Researcher: This site mixes greasy helical surface with basic side chains and an exposed loop, so a binder has to cover hydrocarbon without stranding polar groups. The target is a bacterial STAS domain-containing protein, and the binder is a 65-residue minibinder.

Target sequence: MEIKEEPDYKVYYETETATIHFEGTVRLIGANAYVHFTELLDKVLTLESTFPLTADQKPLITVDLKQLNSLNSSGITTLAKFVIKVNQKGNIEMVVQGSKQVSWQKRSLINLKRLMPRLQLEWEE

Starting binder: MRKFRDMTEEQKRFFRAELREDPEFVREVREVVEKNTGRPVSDEDAIEVIVWIAQALNIDYPERQ

In silico complex, binder last:
Amino acid sequence: MEIKEEPDYKVYYETETATIHFEGTVRLIGANAYVHFTELLDKVLTLESTFPLTADQKPLITVDLKQLNSLNSSGITTLAKFVIKVNQKGNIEMVVQGSKQVSWQKRSLINLKRLMPRLQLEWEE
Amino acid sequence: MRKFRDMTEEQKRFFRAELREDPEFVREVREVVEKNTGRPVSDEDAIEVIVWIAQALNIDYPERQ
């Protein structure tokens, strides 16, 4: 599933790994853009039965931020709302993947745990 | 890759004002953080959580100087 391909960004869901990929400078501008983003995220959660399982037999969703350059304010709040929703469901584990090339991202991304304490951070070179 | 830069104080002020215009979202953040910590959380504390997340995600503000 893919929200939209613009010159500057791409957001899409990879079903085999249950991974939502963010690439580029993501700008959710106008009702149409963020409705499509919200619909993608809601749709992904309906596919929970297809998610890979953790060692604890819980469904796992992955958010891949390794190729993300930036998000606008609407993108930030929509992603935050998604994390809150997954936390409230309680039965789904989440991994957020970041890049070690952005060392300050490593320090600041832990704030997502304020929204979901069990959220795991994974780092790639 | 774009260089990461901290939000300026002006950018933070604009983002906080924008968040205050979405009181339902602020309430959702406050409630989840309260549940996670077991301690009272103000609306302003909830807003600051989102500001920190925004810095982590290299927020793109068109009004930057």

How do they fit together?

Modeller: Every structure and change in binding here is computed, not measured. The binder's third helix lies against target Ile76 and the stretch from Ser108 to Leu115. Its second helix covers Thr77 to Ile84, and the loop after the third meets Asn69 to Leu71. Each trial is compared with the running best, initially the starting binder.

Researcher: Say whether L57V raises predicted binding.

Modeller: It doesn't; it lowers it. Binder Leu57, in the third helix, rests on target Leu71 and Ile76. Valine keeps Ile76 but trades Leu71 for Ser73 and Trp104, while the binder shifts and its Glu18 loses a hydrogen bond to target Ser73. The shorter, beta-branched side chain probably cannot fill the same space.

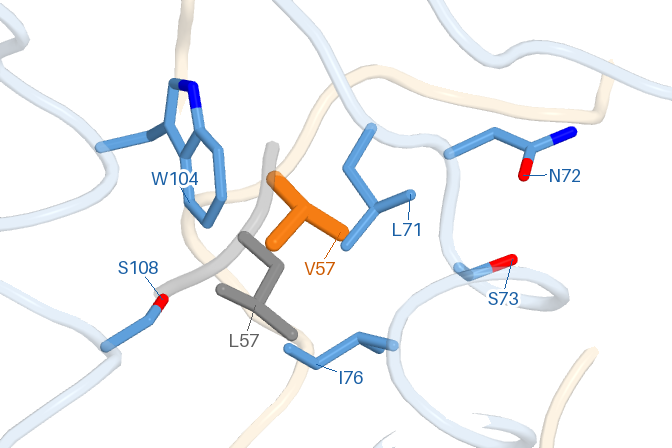
L57V near target Leu71, Ile76 and Trp104, with the old binder laid onto the new pose; old side chains are gray, new ones orange and target residues blue. Dashes in these pictures mark polar contacts in a single prediction; only those that persist from model to model count as bonds in the text.

Researcher: Suppose A56Y were introduced. What would happen to binding?

Modeller: Probably little change at all. Binder Ala56, also in the third helix, sits against target Ser108 and Leu109. Tyrosine instead reaches Trp104 and Arg107, hydrogen bonding to the arginine. The new contacts seem only to repay those given up, and the starting binder stays the running best.

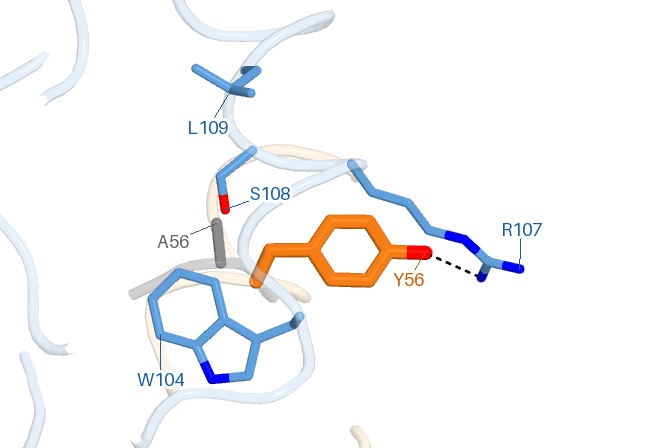
A56Y with target Trp104, Arg107, Ser108 and Leu109.

Researcher: Tell me plainly whether F4V helps or harms.

Modeller: It harms predicted binding. Binder Phe4, in the N-terminal loop, leans on target Trp104, and so does valine. An aliphatic group may suit the indole less well than an aromatic ring does, but the contacts alone don't explain the drop.

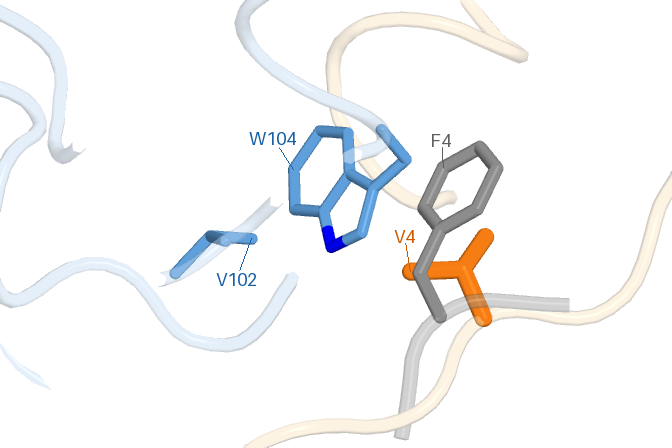
F4V beside target Val102 and Trp104.

Researcher: Does F4N raise binding in the prediction?

Modeller: It does, and it becomes the running best. Asparagine still touches target Trp104, and the gains appear elsewhere. Binder Asp6 forms a salt bridge with target Arg107, Leu57 makes a backbone hydrogen bond with target Leu71, and Glu63 meets target Asn72. A small polar residue may let the loop settle differently, so this position evidently needn't be aromatic.

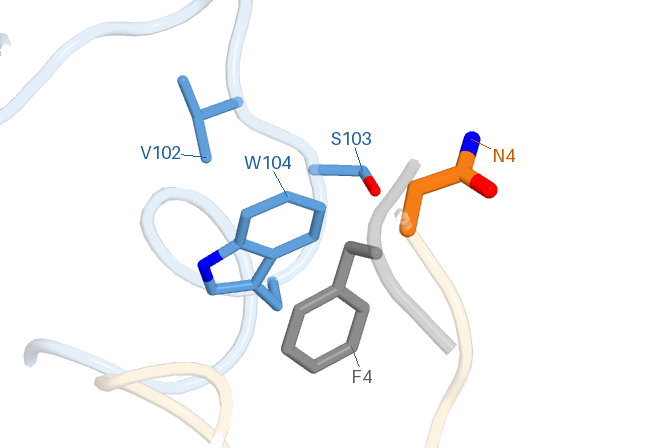
F4N beside target Val102, Ser103 and Trp104.

Researcher: Suppose A56Y were added now that Asn4 is present. What would happen?

Modeller: Binding would probably weaken sharply. Tyrosine contacts target Arg107 and Ser108, leaving Leu109, and makes no hydrogen bond to the arginine this time. Binder Leu57 loses both its packing and its backbone bond with target Leu71, and Asn58 loses its bond to the backbone of target Asn69. The ring tolerated earlier seems to pry this arrangement off the target's loop.

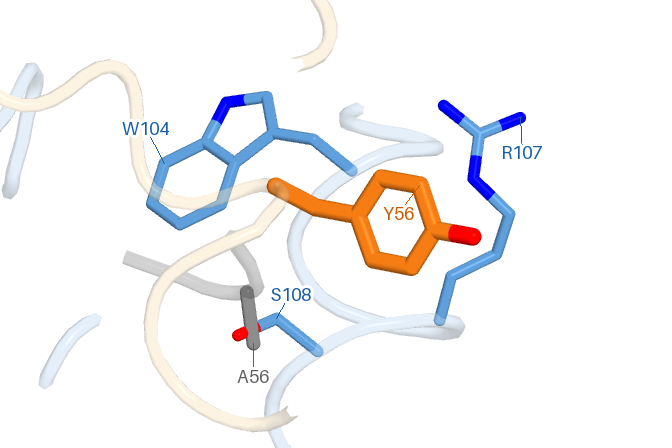
A56Y near target Trp104, Arg107 and Ser108, with the old binder laid onto the new pose.

Researcher: Does P40R help or harm?

Modeller: Neither, really, in the prediction. Position 40 lies in the loop between the binder's second and third helices, where neither proline nor arginine keeps any lasting hold on the target. The contact between binder Glu63 and target Asn72 goes, at no evident cost.

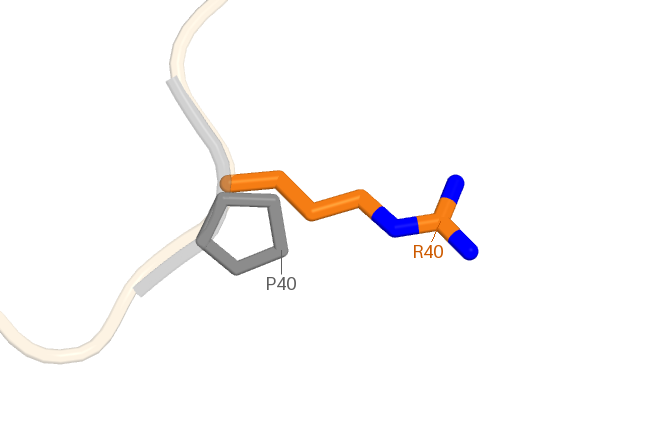
P40R, with no target residue near enough to draw.

Researcher: Say whether S42T raises binding.

Modeller: It doesn't; predicted binding is flat. Serine and threonine both sit away from the target in that same binder loop, so the extra methyl has nothing there to cover. Binder Glu63 again lets go of target Asn72, suggesting that this contact matters little. The running best still carries only F4N.

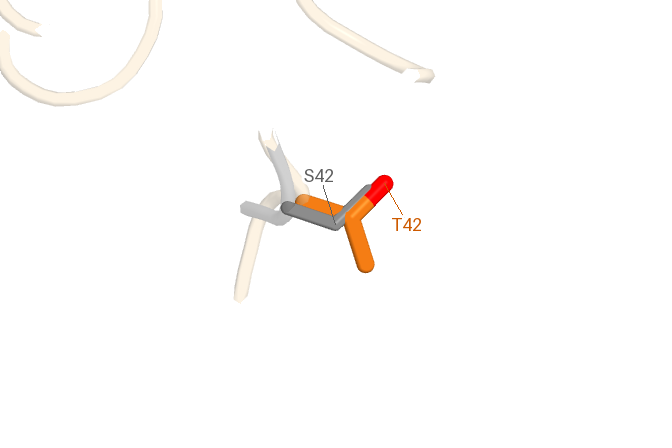
S42T, with no target residue within drawing range.

Researcher: What would happen if A56G were introduced?

Modeller: Binding would likely fall a long way. Glycine lacks the methyl that rests on target Ser108 and Leu109, and it makes a backbone hydrogen bond to Arg107 as the binder shifts. Other backbone bonds form, but binder Ala54 leaves target Ile76 and Glu18 loses its bond to target Ser73. The methyl probably helps seat the helix, which glycine may also loosen.

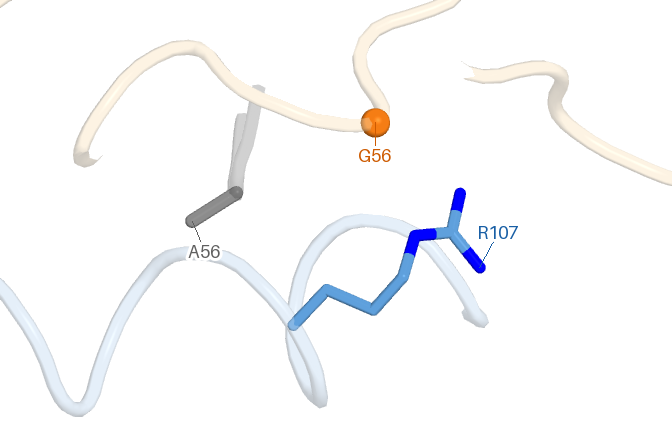
A56G beside target Arg107, with the old binder laid onto the new pose.

Researcher: Tell me whether L57A helps or harms.

Modeller: It harms predicted binding badly. Alanine keeps target Ile76 but loses both the packing and the backbone bond with Leu71. The binder moves, pulling its Phe25 off target Ala80 and its Ala56 off target Ser108. As with valine, I infer that a short side chain cannot anchor this end of the helix.

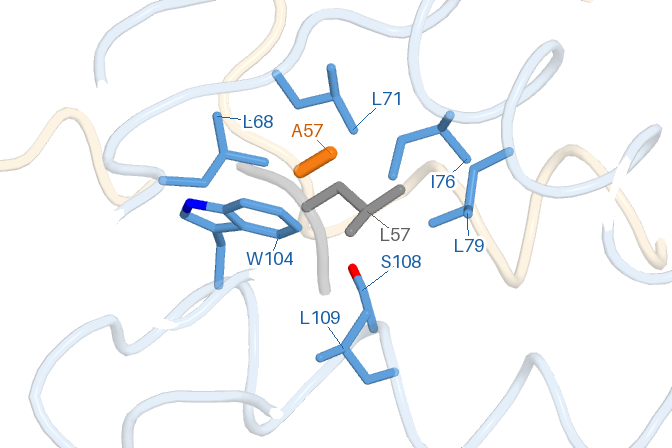
L57A among target Leu71, Ile76, Leu79 and Leu109.

Researcher: Is N58T expected to raise binding?

Modeller: No, it is expected to lower it. Binder Asn58, just past the third helix, hydrogen bonds to the backbone of target Asn69 and touches Ser70 and Trp104. Threonine gives those up for Ile76. Although polar, it apparently lacks the reach or geometry to replace the amide.

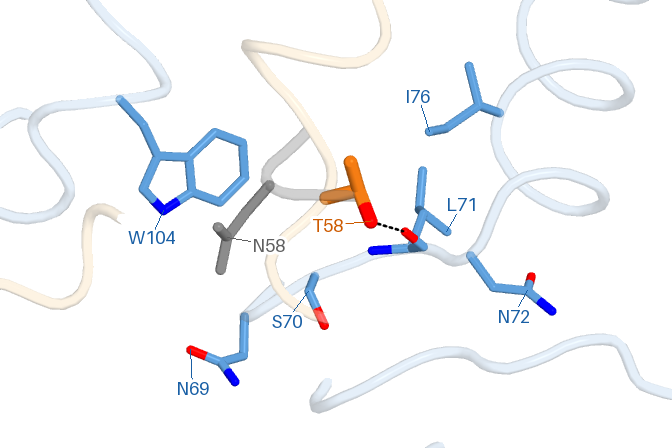
N58T with target Asn69, Ser70, Ile76 and Trp104.

Researcher: Suppose the mutation were A56Q. What then?

Modeller: Binding would probably weaken greatly. Glutamine retains target Ser108 but not Leu109. Binder Leu57 and Asp60 both lose their backbone bonds with target Leu71, and Asn58 loses its bond to target Asn69. With Asn4 present, even a flexible side chain seems too large here, and the damage spreads to the neighbouring loop.

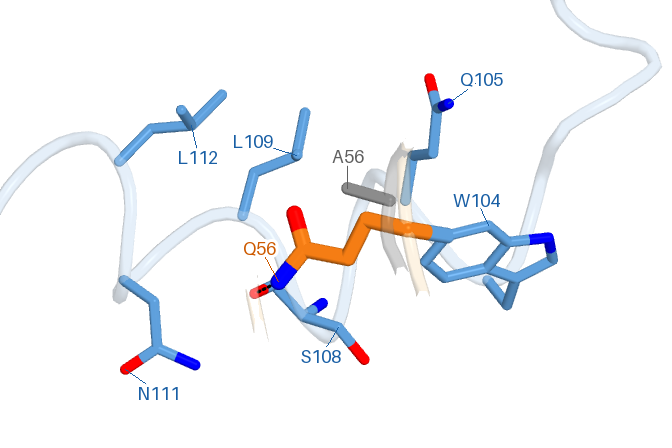
A56Q near target Trp104, Ser108, Leu109 and Leu112.

Researcher: Plainly, does I50M help or harm?

Modeller: It helps predicted binding, and joins F4N in the running best. Binder Ile50, in the third helix, only grazes target Ile76 and Ala80, whereas methionine settles onto Ala80. Binder Leu57 also gains target Leu79, though Ala54 leaves target Ile76 and Glu63 leaves target Asn72. The longer, unbranched chain plausibly fills nonpolar space that isoleucine cannot reach.

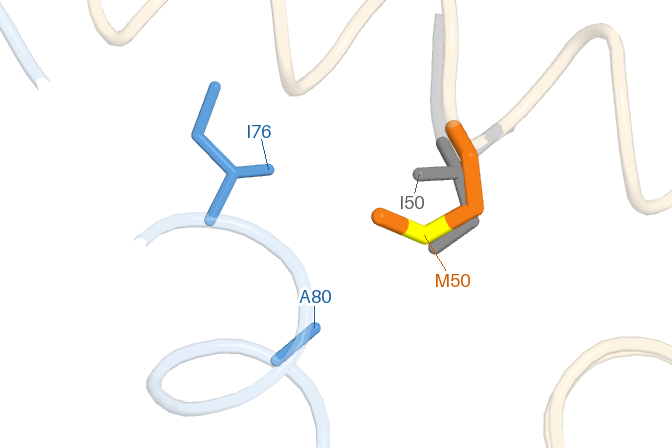
I50M beside target Ile76 and Ala80.

Researcher: Say whether L57V raises binding with Asn4 and Met50 in place.

Modeller: It doesn't; predicted binding drops steeply. Valine keeps target Ile76 and picks up Asn72, Ser73 and Trp104, but loses Leu79 and the backbone bond with Leu71. The binder shifts, and its Ile53 comes off target Leu112. Touching more surface residues apparently cannot replace leucine's fit among the hydrophobic ones.

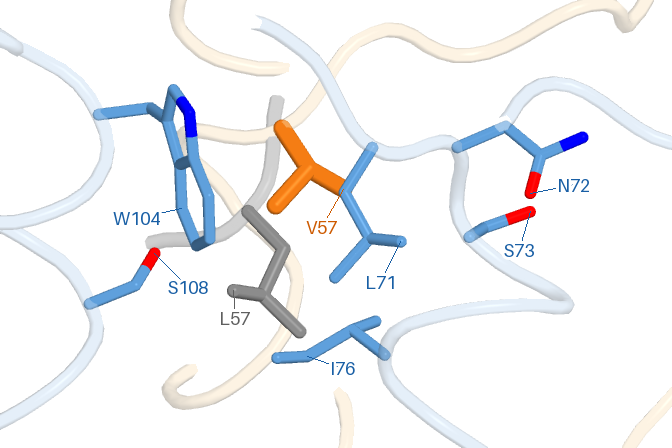
L57V near target Leu71, Asn72, Ile76 and Trp104, with the old binder laid onto the new pose.

Researcher: Suppose N58I were introduced. How would binding respond?

Modeller: It would probably weaken. Isoleucine has no side-chain donor for the backbone of target Asn69, and it leaves Ser70 and Trp104 for Asn72 and Ile76. Binder Leu57 also loses target Leu79. Both beta-branched replacements turn toward Ile76, which suggests that this position is better used for hydrogen bonding to the loop.

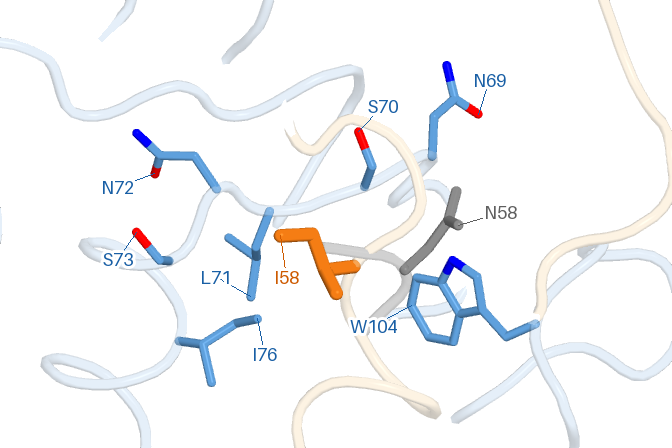
N58I with target Asn69, Ser70, Asn72 and Ile76.

Researcher: Does A56Y help or harm alongside Asn4 and Met50?

Modeller: It does severe harm to predicted binding. Tyrosine again lies on target Arg107 and Ser108, and binder Leu57 loses its backbone bond with target Leu71. Binder Trp52 and Ile53 also come away from target Asn111 and Leu112, respectively. Met50 evidently makes no room for the ring.

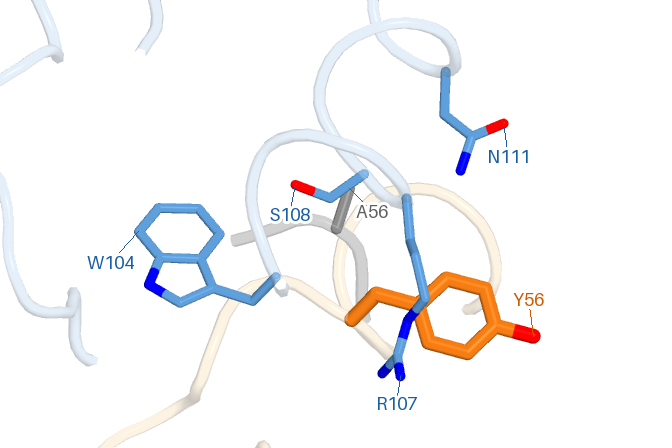
A56Y near target Arg107, Ser108 and Asn111, with the old binder laid onto the new pose.

Researcher: Does N36A raise predicted binding?

Modeller: It doesn't; binding comes out about level. Binder Asn36, in the second helix, hydrogen bonds to the backbone of target Arg114 and touches Pro117. Alanine keeps only the proline contact. This bond lies at the rim, where water may replace it cheaply. The running best keeps Asn36.

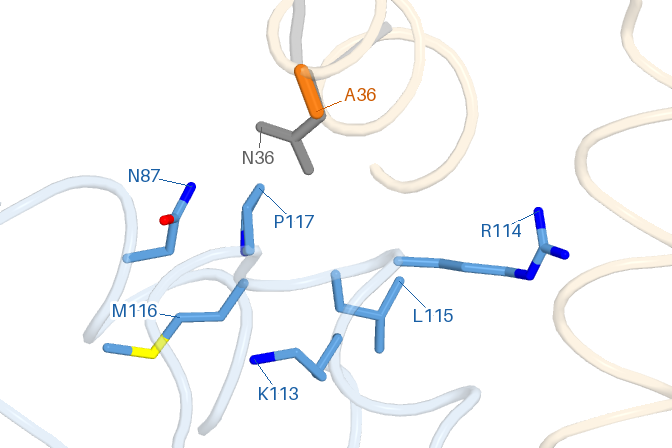
N36A beside target Arg114, Leu115 and Pro117.

Researcher: What would W52D do to binding?

Modeller: It would likely weaken it. Binder Trp52, in the third helix, lies over target Asn111, while aspartate forms a salt bridge with Arg114 instead. Binder Asn4 gains a hydrogen bond to target Arg107, but Ile53 loses target Leu112, Ala56 loses target Leu109, and the Leu57 backbone bond goes. An exposed ion pair seems poor payment for that packing.

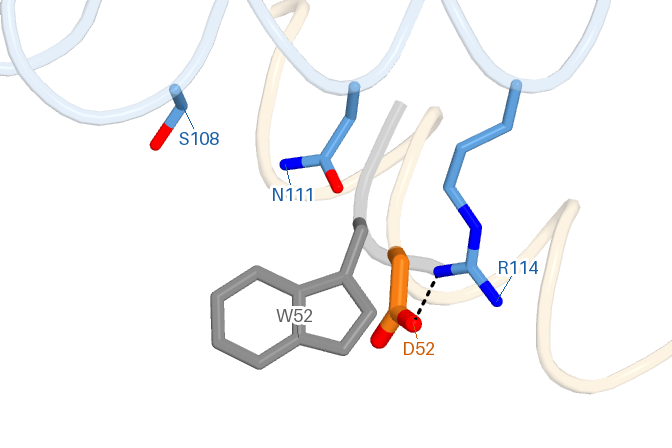
W52D with target Ser108, Asn111 and Arg114.

Researcher: Tell me whether N4L helps or harms.

Modeller: It harms predicted binding heavily. In the running best, binder Asn4 only brushes target Ser103, Trp104 and Arg107. Leucine sits on Trp104, but binder Ala56 loses target Leu109 and Leu57 loses its backbone bond with target Leu71. Asparagine outdoes phenylalanine, valine and leucine, perhaps because a greasy group here draws the binder away from a better seating.

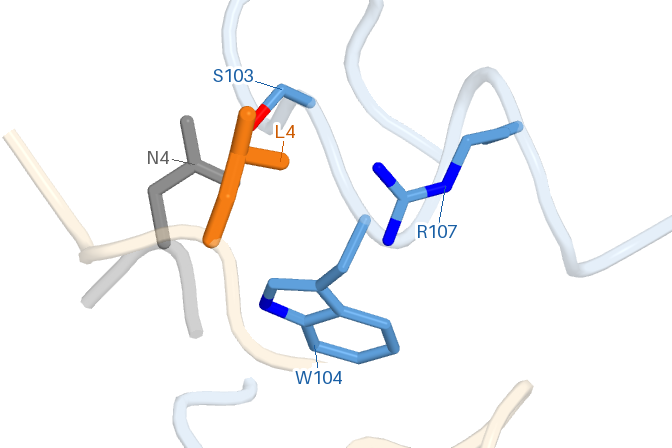
N4L beside target Ser103, Trp104 and Arg107.

Researcher: Which design is best overall?

Modeller: The one with F4N+I50M, which is predicted to bind better than the starting binder and has a confidently modelled interface.

Final binder: MRKNRDMTEEQKRFFRAELREDPEFVREVREVVEKNTGRPVSDEDAIEVMVWIAQALNIDYPERQ

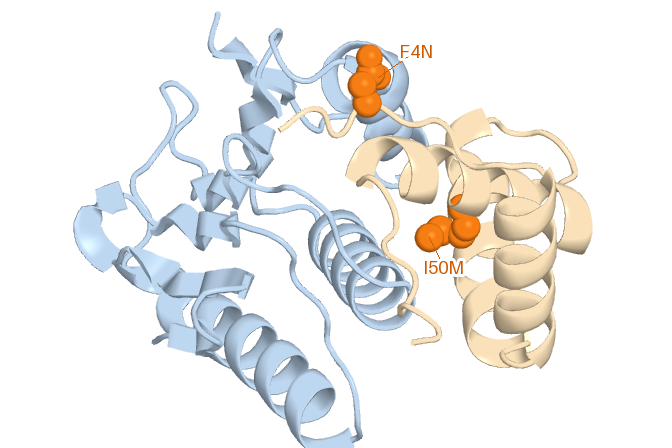
The final complex, with the target pale blue, the binder pale orange and side chains that differ from the start as orange spheres.

Researcher: So what does this target want from a binder?

Modeller: The predictions favor a closely seated third helix, with Leu57 against target Ile76 and Leu79, Met50 reaching Ala80, Ala56 against Ser108 and Leu109, and Trp52 over Asn111. Binder Phe25, Val32 and Ile53 add hydrophobic cover, though no trial varies them.

They also favor hydrogen bonds to the target's loop backbone, from the Asn58 amide to Asn69 and from the Leu57 and Asp60 backbones to Leu71. At binder position 4 they prefer small, polar asparagine, which comes with a salt bridge from Asp6 to target Arg107. Positions 36, 40 and 42 tolerate the mutations tried.

They argue against shortening Leu57, beta-branching at 58, aliphatic side chains at 4, and trading Trp52 for a negative charge. Glycine and larger residues at 56 are also best avoided, since even tyrosine, neutral in the starting binder, is predicted to be costly once Asn4 is present.